# Tuning a nanobody against a FecR domain protein

The target was a FecR protein domain-containing protein from Bacillales, and the sequence used may represent just one domain of it. Its binding site spanned strands rich in aliphatic side chains and the loops beside them.

Target sequence: MAKLSKSGAFHFTTSGTKALFVVPKGVDGTIAISNNSNKAFVLLLNGAITISVKPYTIARIGTLSGGFSTRVAIRTRGAVNGAFIFQQT

The binder was a 121-residue nanobody (VHH), starting from this sequence: QVQLQESGGGVVGPGGSLRLACAFSGRTSSIHTMAWFRQTPGEERDFVAAIDMSDGSTSYGDFVEGRFTITRDNAKNTVNLQMNFLKPEDTADYYCAALVRRGPGWYSFYWGQGTQVTVSS

Predicted starting complex, target first:
């Protein structure tokens, strides 16, 4: 059975909350977000759960869906770039 | 590994109060964030409240409007949700959740089993 996989790069030049992707309801997996820039940004899950992602680091989150979707975004202060990967388990 | 067990759900009239507890056990020193979510049948789970376990900072879903308070009790290894001024639309299953740090930059997200809150008109 094919498993869901999503990936992409991002390059944002302005401050604010930037949506990256959504993990669909009922899908468990691993989220990885790399910060390929010299500024930290905040990773947000469902608008509320926050993780600081330091310059040139990666945050990885194993998700258990629990019956609802996970909206993944970052909050930036100025220019940042990086990449994301989601792999269904 | 972290285990979560909710308690404190029940039936209450409009305007009433309930206090939910989430007991956590296992590798509890690794817990980054504790949170409460709620779900009604056929809908997605909504964010209710979260507390950062390192600095105690809190956040709440918009619908809370100052009525609920999340707190932690380090002696009992619980986080609690005090719910005041309850309305029928607060009727839901309430789930405790934990974001657990497994190492530098590595996290896992865990759910409890849920506890039912019913606010009958």

Numbering runs sequentially along each chain and follows no antibody scheme. All structures and outcomes were computed from models of the interface, not measured.

At the start, the binder's CDR3 loop formed backbone hydrogen bonds with target Arg60 and Gly62 and packed against target Ile49, Ile51 and Ile61. Its framework touched target Ala48, Ile49, Phe68 and Ser69. Each trial made replacements in the binder and was compared with the parent sequence, the best design up to that point.

## Trial 1: Trp106Glu/Phe109Leu

In CDR3, Trp106 lay against target Arg60, while Phe109 touched target Ile49 and shared a backbone hydrogen bond with target Gly62. In terms of predicted binding, Trp106Glu/Phe109Leu made the binder far superior, and it became the parent sequence.

Glu106 kept the packing on Arg60 and added a salt bridge. Leu109 packed on target Leu64, its backbone now bonding to target Thr63 and Ser65. Binder Tyr95 also reached target Phe68, and binder Ser108 reached Thr63. Charge complementarity and new backbone pairing may both have helped.

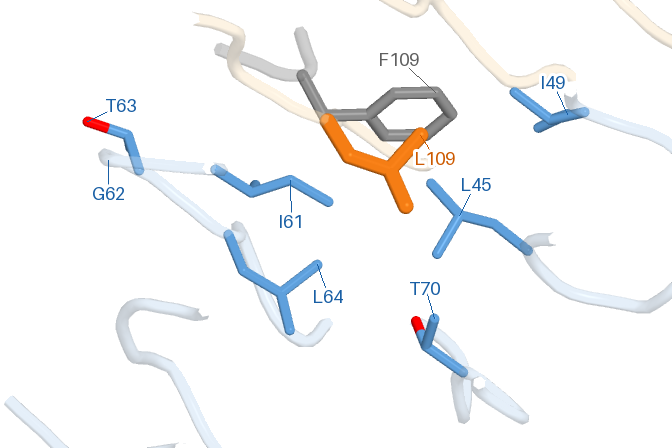
Phe109Leu near target Ile49, Gly62, Thr63 and Leu64, with the old side chain gray, the new one orange and target residues blue. Each close-up shows one of several predicted models, with close polar atoms joined by dashes; the text counts only contacts that most of the models share.

## Trial 2: Tyr107Val/Tyr110Lys

Tyr107 packed on target Ile51 and paired its backbone with target Arg60 and Gly62, while Tyr110 rested on target Thr63. Following Tyr107Val/Tyr110Lys, the modelled complex showed severely impaired binding.

No reliable pose emerged. Removing both rings may have stripped away packing that held CDR3 against the target strand.

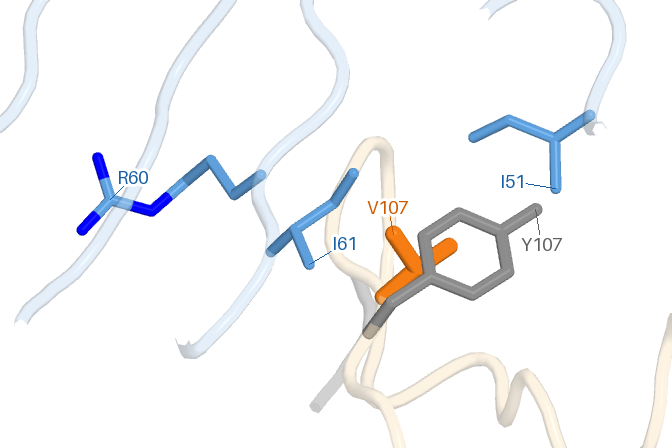
Tyr107Val beside target Ile51, Arg60 and Ile61.

## Trial 3: Tyr107Phe/Leu109Ile

Tyr107 sat on target Ile51, and Leu109 on target Leu64 with backbone bonds to target Thr63 and Ser65. Despite its conservative chemistry, this pair was a strongly affinity-reducing change in the prediction.

Phe107 kept its predecessor's contacts and added target Ile61. Ile109 turned to target Leu45 and Ile61, losing Leu64 and the Ser65 bond. Branching near the backbone may have disturbed the pairing, though the lost tyrosine hydroxyl could also have mattered.

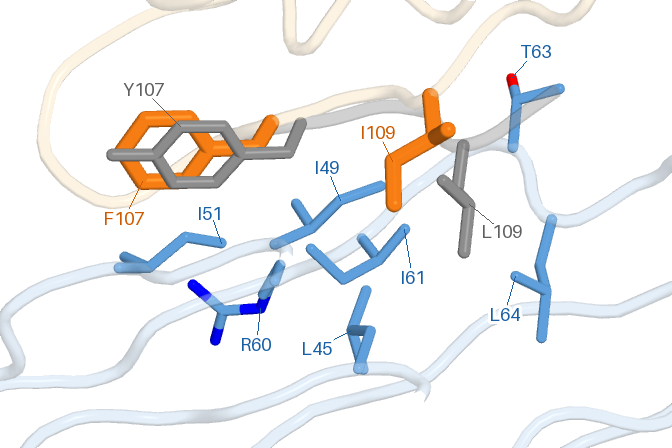
Leu109Ile and Tyr107Phe among target Leu45, Ile51, Ile61, Thr63 and Leu64.

## Trial 4: Leu99Trp

Leu99, in CDR3, nestled against target Ile49 and Ile51. With Leu99Trp, binding was expected to decrease sharply relative to the parent sequence.

The complex could not be modelled with confidence. Tryptophan is hydrophobic too, but its broad, rigid ring probably did not fit where leucine met the isoleucines.

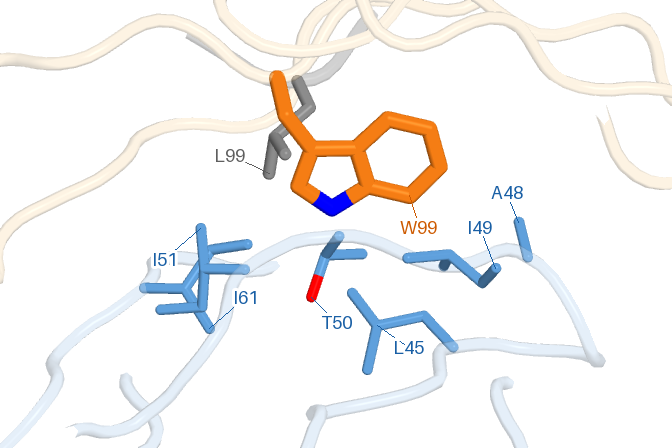
Leu99Trp near target Ile49, Thr50 and Ile51.

## Trial 5: Ala35Ile/Tyr107Trp

Ala35 in CDR1 touched target Ile49, and Tyr107 touched target Ile51. These larger side chains presumably made the binder inferior to the parent sequence in predicted binding.

Ile35 still met Ile49, Trp107 kept the old contacts and added target Ile61, and binder Leu109 gained Ile49. Those contacts do not explain the decline, although crowding is possible.

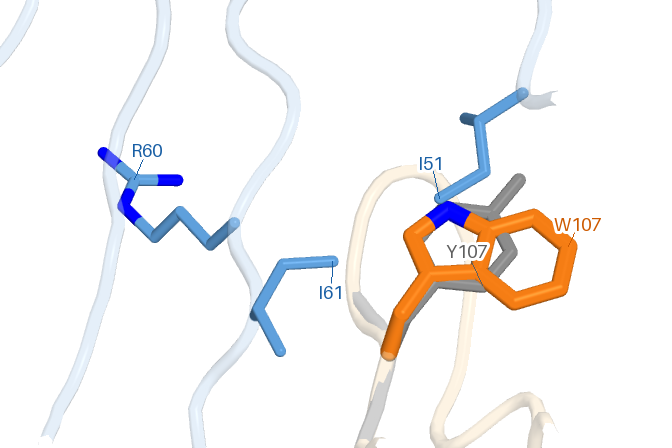
Tyr107Trp beside target Ile51, Arg60 and Ile61.

## Trial 6: Leu99Glu/Leu109Arg

Leu99 faced target Ile49 and Ile51, and Leu109 faced target Leu64. After both became charged residues, predicted binding was heavily impaired.

The model found no dependable arrangement. Burying a charge against aliphatic side chains means shedding water with little compensation, a likely problem at either position.

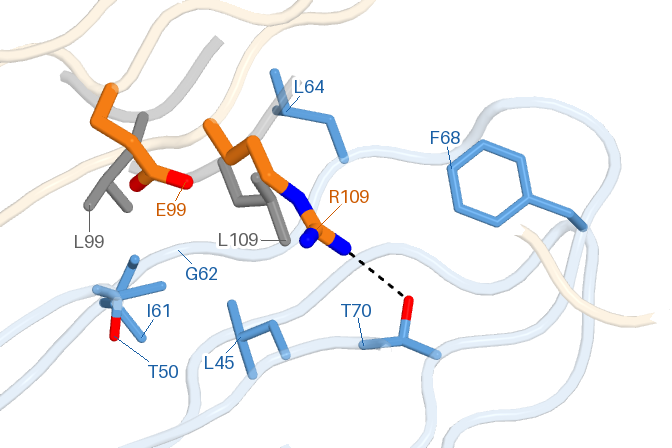
Leu109Arg and Leu99Glu near target Leu45, Thr50, Ile61 and Leu64.

## Trial 7: Leu99Phe

Phenylalanine, a smaller aromatic than tryptophan, replaced the leucine lying on target Ile49 and Ile51. The variant was computed to reduce affinity greatly.

Again the binder's placement was uncertain. Hydrophobicity alone was apparently insufficient here, and leucine's size and shape seemed to count.

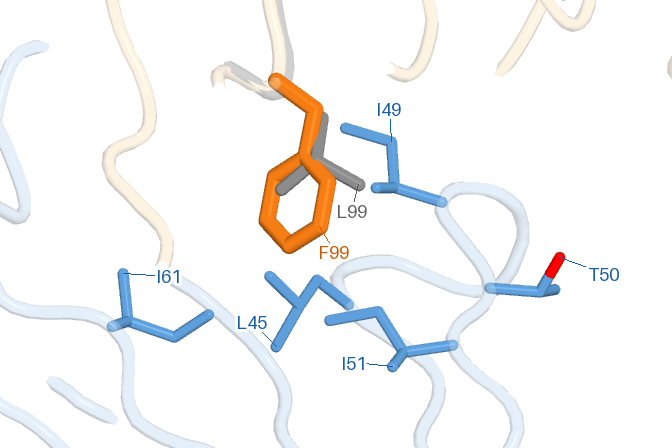
Leu99Phe near target Ile49, Ile51 and Ile61.

## Trial 8: Met53Ala/Leu109Phe

Met53 in CDR2 had no lasting target contact, whereas Leu109 engaged target Thr63, Leu64 and Ser65. With Met53Ala/Leu109Phe, binding was expected to fall below that of the parent sequence.

Ala53 stayed off the target. Phe109 packed on target Ile49 but gave up leucine's contacts, and binder Ser108 lost Thr63. The weakened backbone pairing may have contributed.

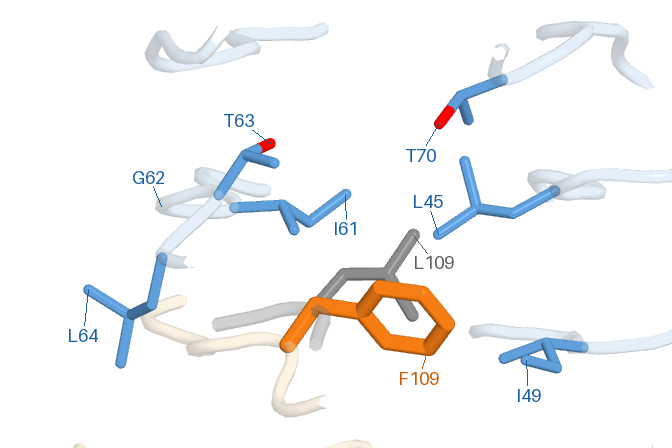
Leu109Phe among target Ile49, Thr63 and Leu64.

## Trial 9: Ser29Gly/Leu109Phe

Ser29 in CDR1 made no consistent contact, while Leu109 packed on target Leu64 and bonded to the backbone on either side of it. For predicted binding, this combination left the binder far inferior to the parent sequence.

Gly29 also stayed clear of the target. Phe109 retained the backbone bonds and Leu64, adding target Leu45 and Ile49, so the contacts offer no explanation for the loss.

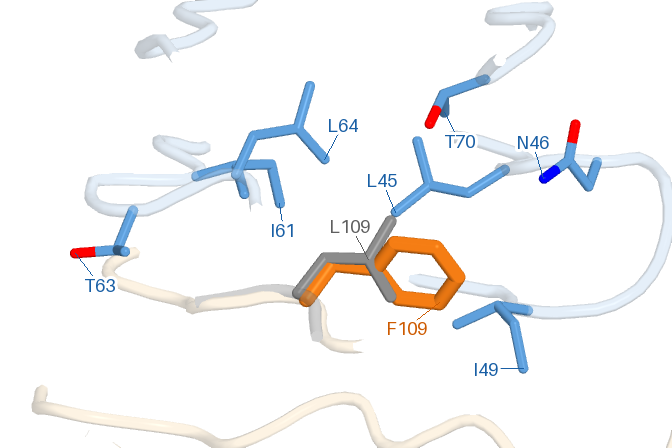
Leu109Phe among target Leu45, Ile49, Thr63 and Leu64.

## Trial 10: Ser29Gly

This time Ser29, which had no stable partner on the target, was replaced alone. The modelled complex showed improved binding, and this design became the parent sequence.

Gly29 made no new contact, so any benefit was probably indirect, perhaps through the extra backbone conformations open to glycine. The comparison also traced trial 9's loss to Leu109Phe, the only difference between the two variants.

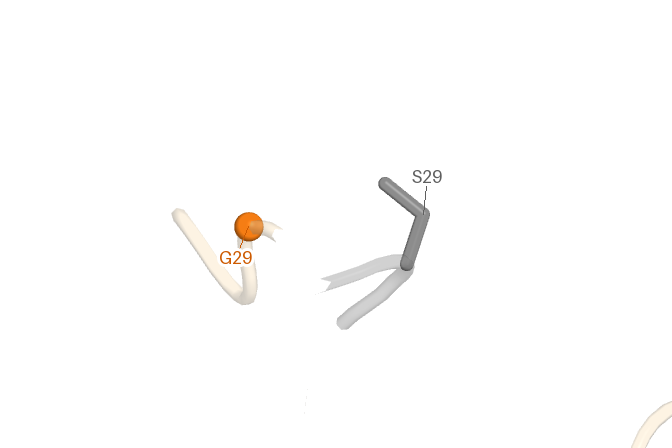
Ser29Gly, with the old binder laid onto the new pose and no target residue close enough to draw.

## Trial 11: Thr33Tyr/Gly103Ser

Neither Thr33 in CDR1 nor Gly103 in CDR3 touched the target consistently. Together, their replacements were predicted to reduce affinity.

Tyr33 reached target Ile49, while Ser103 remained out of contact. The added packing did not account for the decline.

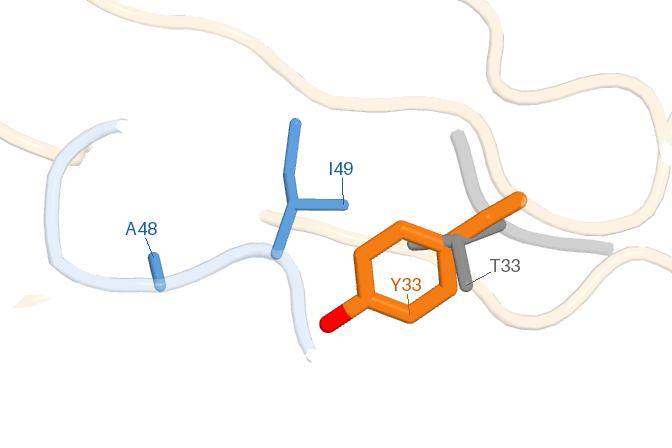
Thr33Tyr beside target Ala48 and Ile49.

## Trial 12: Thr33Tyr

Thr33, with no regular target contact, was next replaced by itself. Binding was expected to stay about level, and the parent sequence was kept.

Tyr33 again packed on target Ile49, without evident benefit. That implicated Gly103Ser in trial 11, possibly because CDR3 needed glycine's flexibility there.

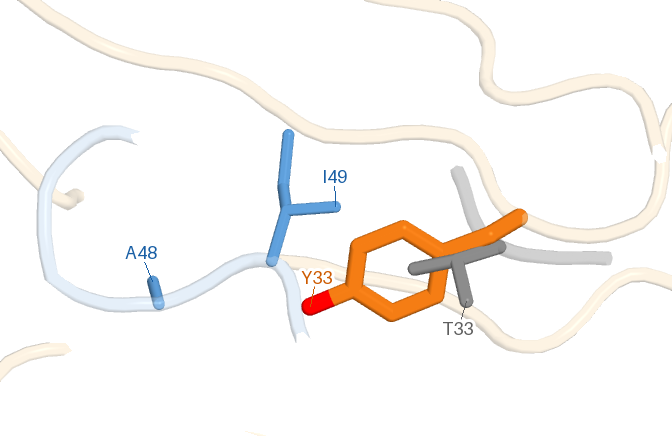
Thr33Tyr alone, next to target Ala48 and Ile49.

## Trial 13: Leu99Phe/Glu106Asp

Leu99 packed on target Ile49 and Ile51, and Glu106 formed the salt bridge to target Arg60. The pair of replacements made the binder far inferior in modelled binding.

No trustworthy pose resulted. Leu99Phe had already done this alone, so the trial said little about whether the shorter aspartate could reach Arg60.

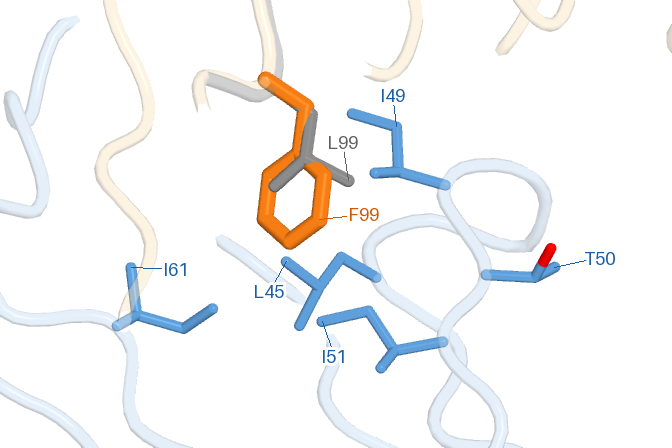
Leu99Phe near target Ile49, Thr50 and Ile51.

## Trial 14: Leu99His/Glu106Leu

The same positions changed again: Leu99 on target Ile49 and Ile51, and Glu106 on target Arg60. Following Leu99His/Glu106Leu, computed binding was badly impaired.

The binder had no well-defined position on the target. Histidine offered a polar ring to a nonpolar patch and leucine could not form a salt bridge, and either might have been enough.

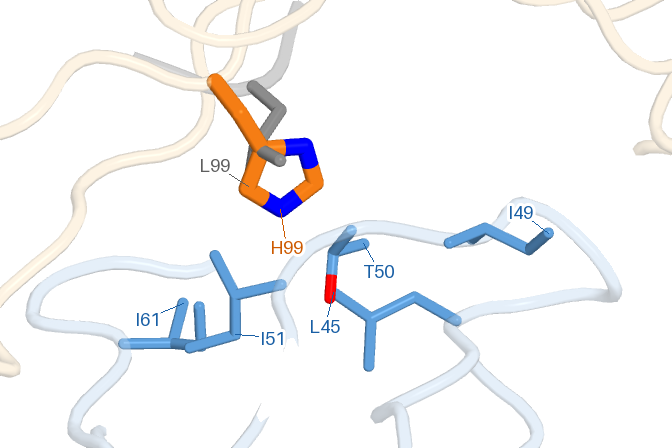
Leu99His near target Ile49, Ile51 and Ile61.

## Trial 15: Thr33Tyr/Ser54Ala

Thr33 and the CDR2 residue Ser54 both lacked persistent target contacts. This variant was roughly affinity-neutral in the prediction and was not carried forward.

Tyr33 only grazed target Ile49 and Thr50, and Ala54 stayed away. Set beside trial 12, this suggested that the serine hydroxyl mattered little.

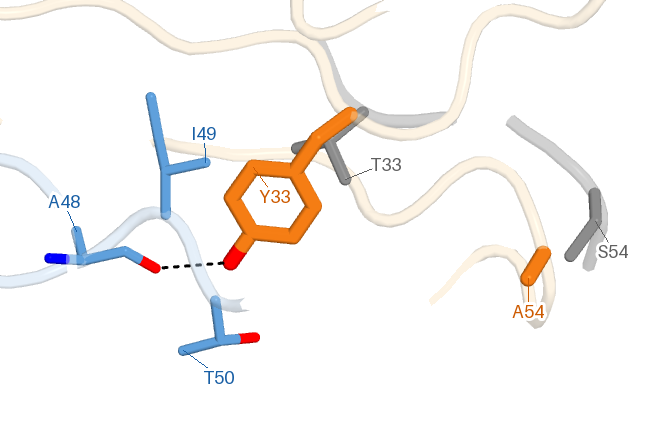
Thr33Tyr and Ser54Ala, with target Ala48, Ile49 and Thr50.

## Trial 16: Leu99Asn/Tyr110Asn

Leu99 covered target Ile49 and Ile51, while Tyr110 lay across target Thr63 and Ser65. With asparagine at both positions, binding was expected to drop steeply.

The predicted pose was unreliable. Asparagine is near leucine in size but polar, and it probably could replace neither leucine's hydrophobic packing nor tyrosine's broad surface.

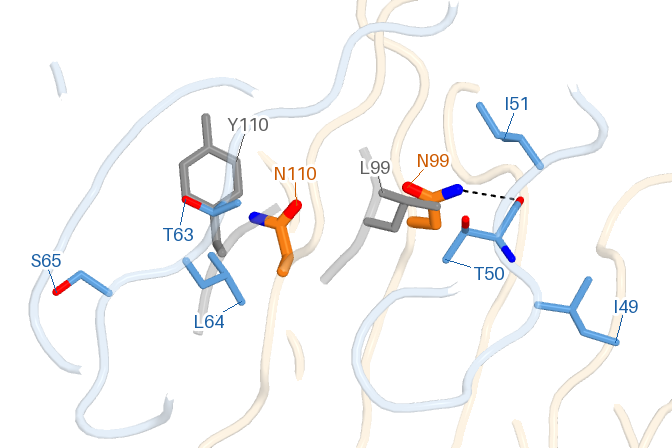
Leu99Asn and Tyr110Asn near target Ile49, Ile51, Thr63 and Ser65.

## Trial 17: Ser108Tyr/Leu109Phe

Ser108 touched target Thr63, and Leu109 engaged target Thr63 through Ser65. In predicted binding, the two aromatic replacements left the binder far inferior to the parent sequence.

The pose shifted. Tyr108 packed on target Gly62, and Phe109 bonded to that residue's backbone while touching target Leu45, Ile49, Ile61 and Leu64. Binder Glu44 and Arg45 gained hydrogen bonds to target Ser69 and Gly66, respectively. However, binder Glu106 lost target Arg60 and binder Tyr110 lost Thr63, which apparently outweighed the gains.

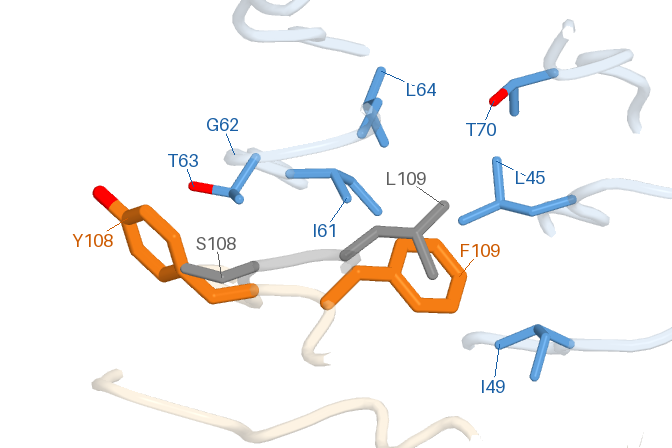
Leu109Phe and Ser108Tyr near target Ile49, Ile61, Gly62, Thr63 and Leu64.

## Trial 18: Ala97Met/Leu109Thr

Ala97 in CDR3 just brushed target Ile49, while Leu109 sat on target Leu64 with backbone bonds to target Thr63 and Ser65. After Ala97Met/Leu109Thr, the modelled complex showed much weaker binding.

The binder moved on the target. Met97 packed on Ile49, Thr109 hydrogen-bonded only to Thr63, and binder Glu44 bonded to the backbone of target Ser69. Binder Tyr95 lost target Phe68, and binder Ser108 and Tyr110 lost Thr63. Methionine's bulk or the loss of leucine's packing could have driven the shift.

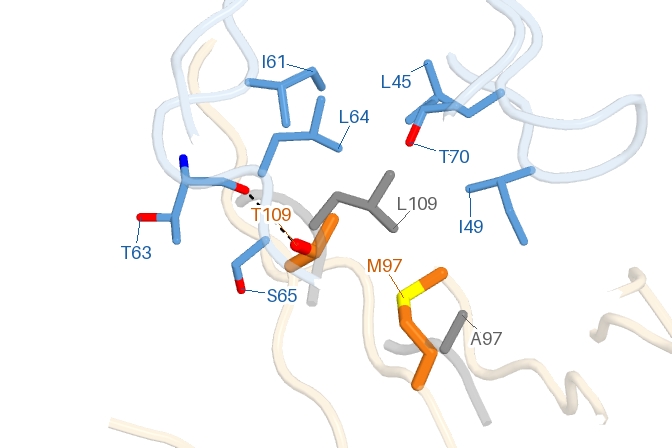
Leu109Thr and Ala97Met near target Ile49, Thr63, Leu64 and Ser65.

## Trial 19: Met53Gly/Ser54Ala

Neither of these CDR2 neighbors held a regular contact with the target. The variant was predicted to enhance affinity and became the parent sequence.

Gly53 and Ala54 remained out of contact, but binder Thr33 now packed on target Ile49, while binder Ser108 left target Thr63. A small loop rearrangement might explain the gain. Ser54Ala had looked neutral in trial 15, which hints at Met53Gly, but that replacement was never tested alone.

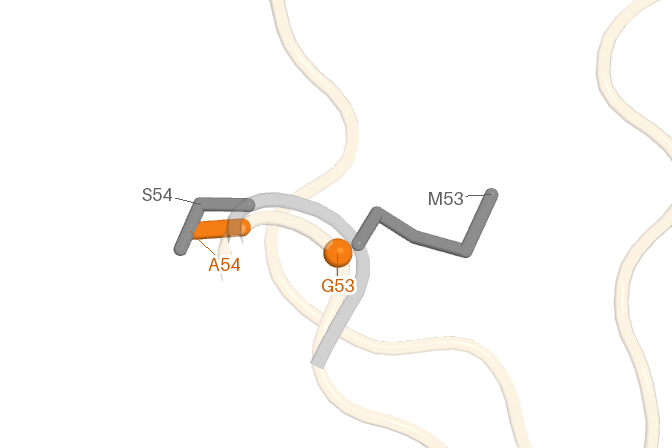
Met53Gly and Ser54Ala, with no target residue near enough to draw.

## The best design

The best design carried Ser29Gly/Met53Gly/Ser54Ala/Trp106Glu/Phe109Leu. Its interface was modelled with confidence, and its predicted binding was far better than that of the starting nanobody.

Final sequence: QVQLQESGGGVVGPGGSLRLACAFSGRTGSIHTMAWFRQTPGEERDFVAAIDGADGSTSYGDFVEGRFTITRDNAKNTVNLQMNFLKPEDTADYYCAALVRRGPGEYSLYWGQGTQVTVSS

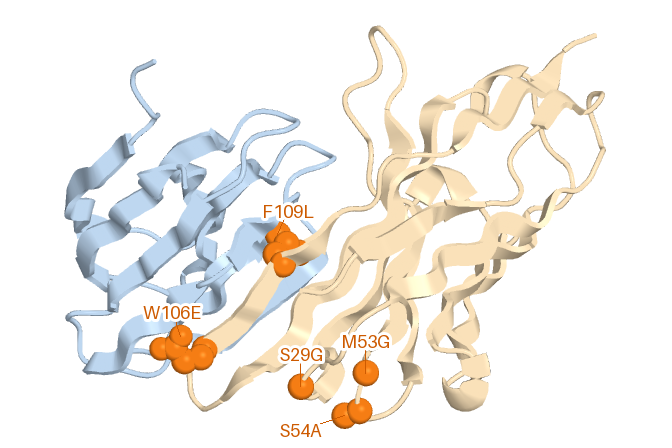
The whole final complex, with the target pale blue, the binder pale orange and side chains that differ from the start as orange spheres.

## What this target wants

The predictions favored a CDR3 that pairs its backbone with the target from Arg60 to Ser65, through binder Gly105, Tyr107 and Leu109. Along that stretch they favored glutamate at binder position 106 facing target Arg60, and leucine at 109 on target Leu64. Tyrosines at 107 and 110 covered target Ile51 and Thr63, though neither was replaced in isolation. At binder position 99, leucine suited target Ile49 and Ile51, and every variant with an aromatic, polar or charged residue there lacked a convincing pose.

The framework supplied the rest of the modelled interface, largely untested by these trials. Binder Phe37, Tyr95 and Trp111 gathered around target Phe68, binder Phe47 met target Ala48, and binder Asp46 formed a salt bridge with target Arg71.

Away from the contacts, the predictions favored small residues in the binder's loops: Gly29, Gly103 and the Gly53/Ala54 pair. They argued against replacing either interface leucine, and against adding bulk merely to touch more of the hydrophobic patch around target Ile49 and Ile61.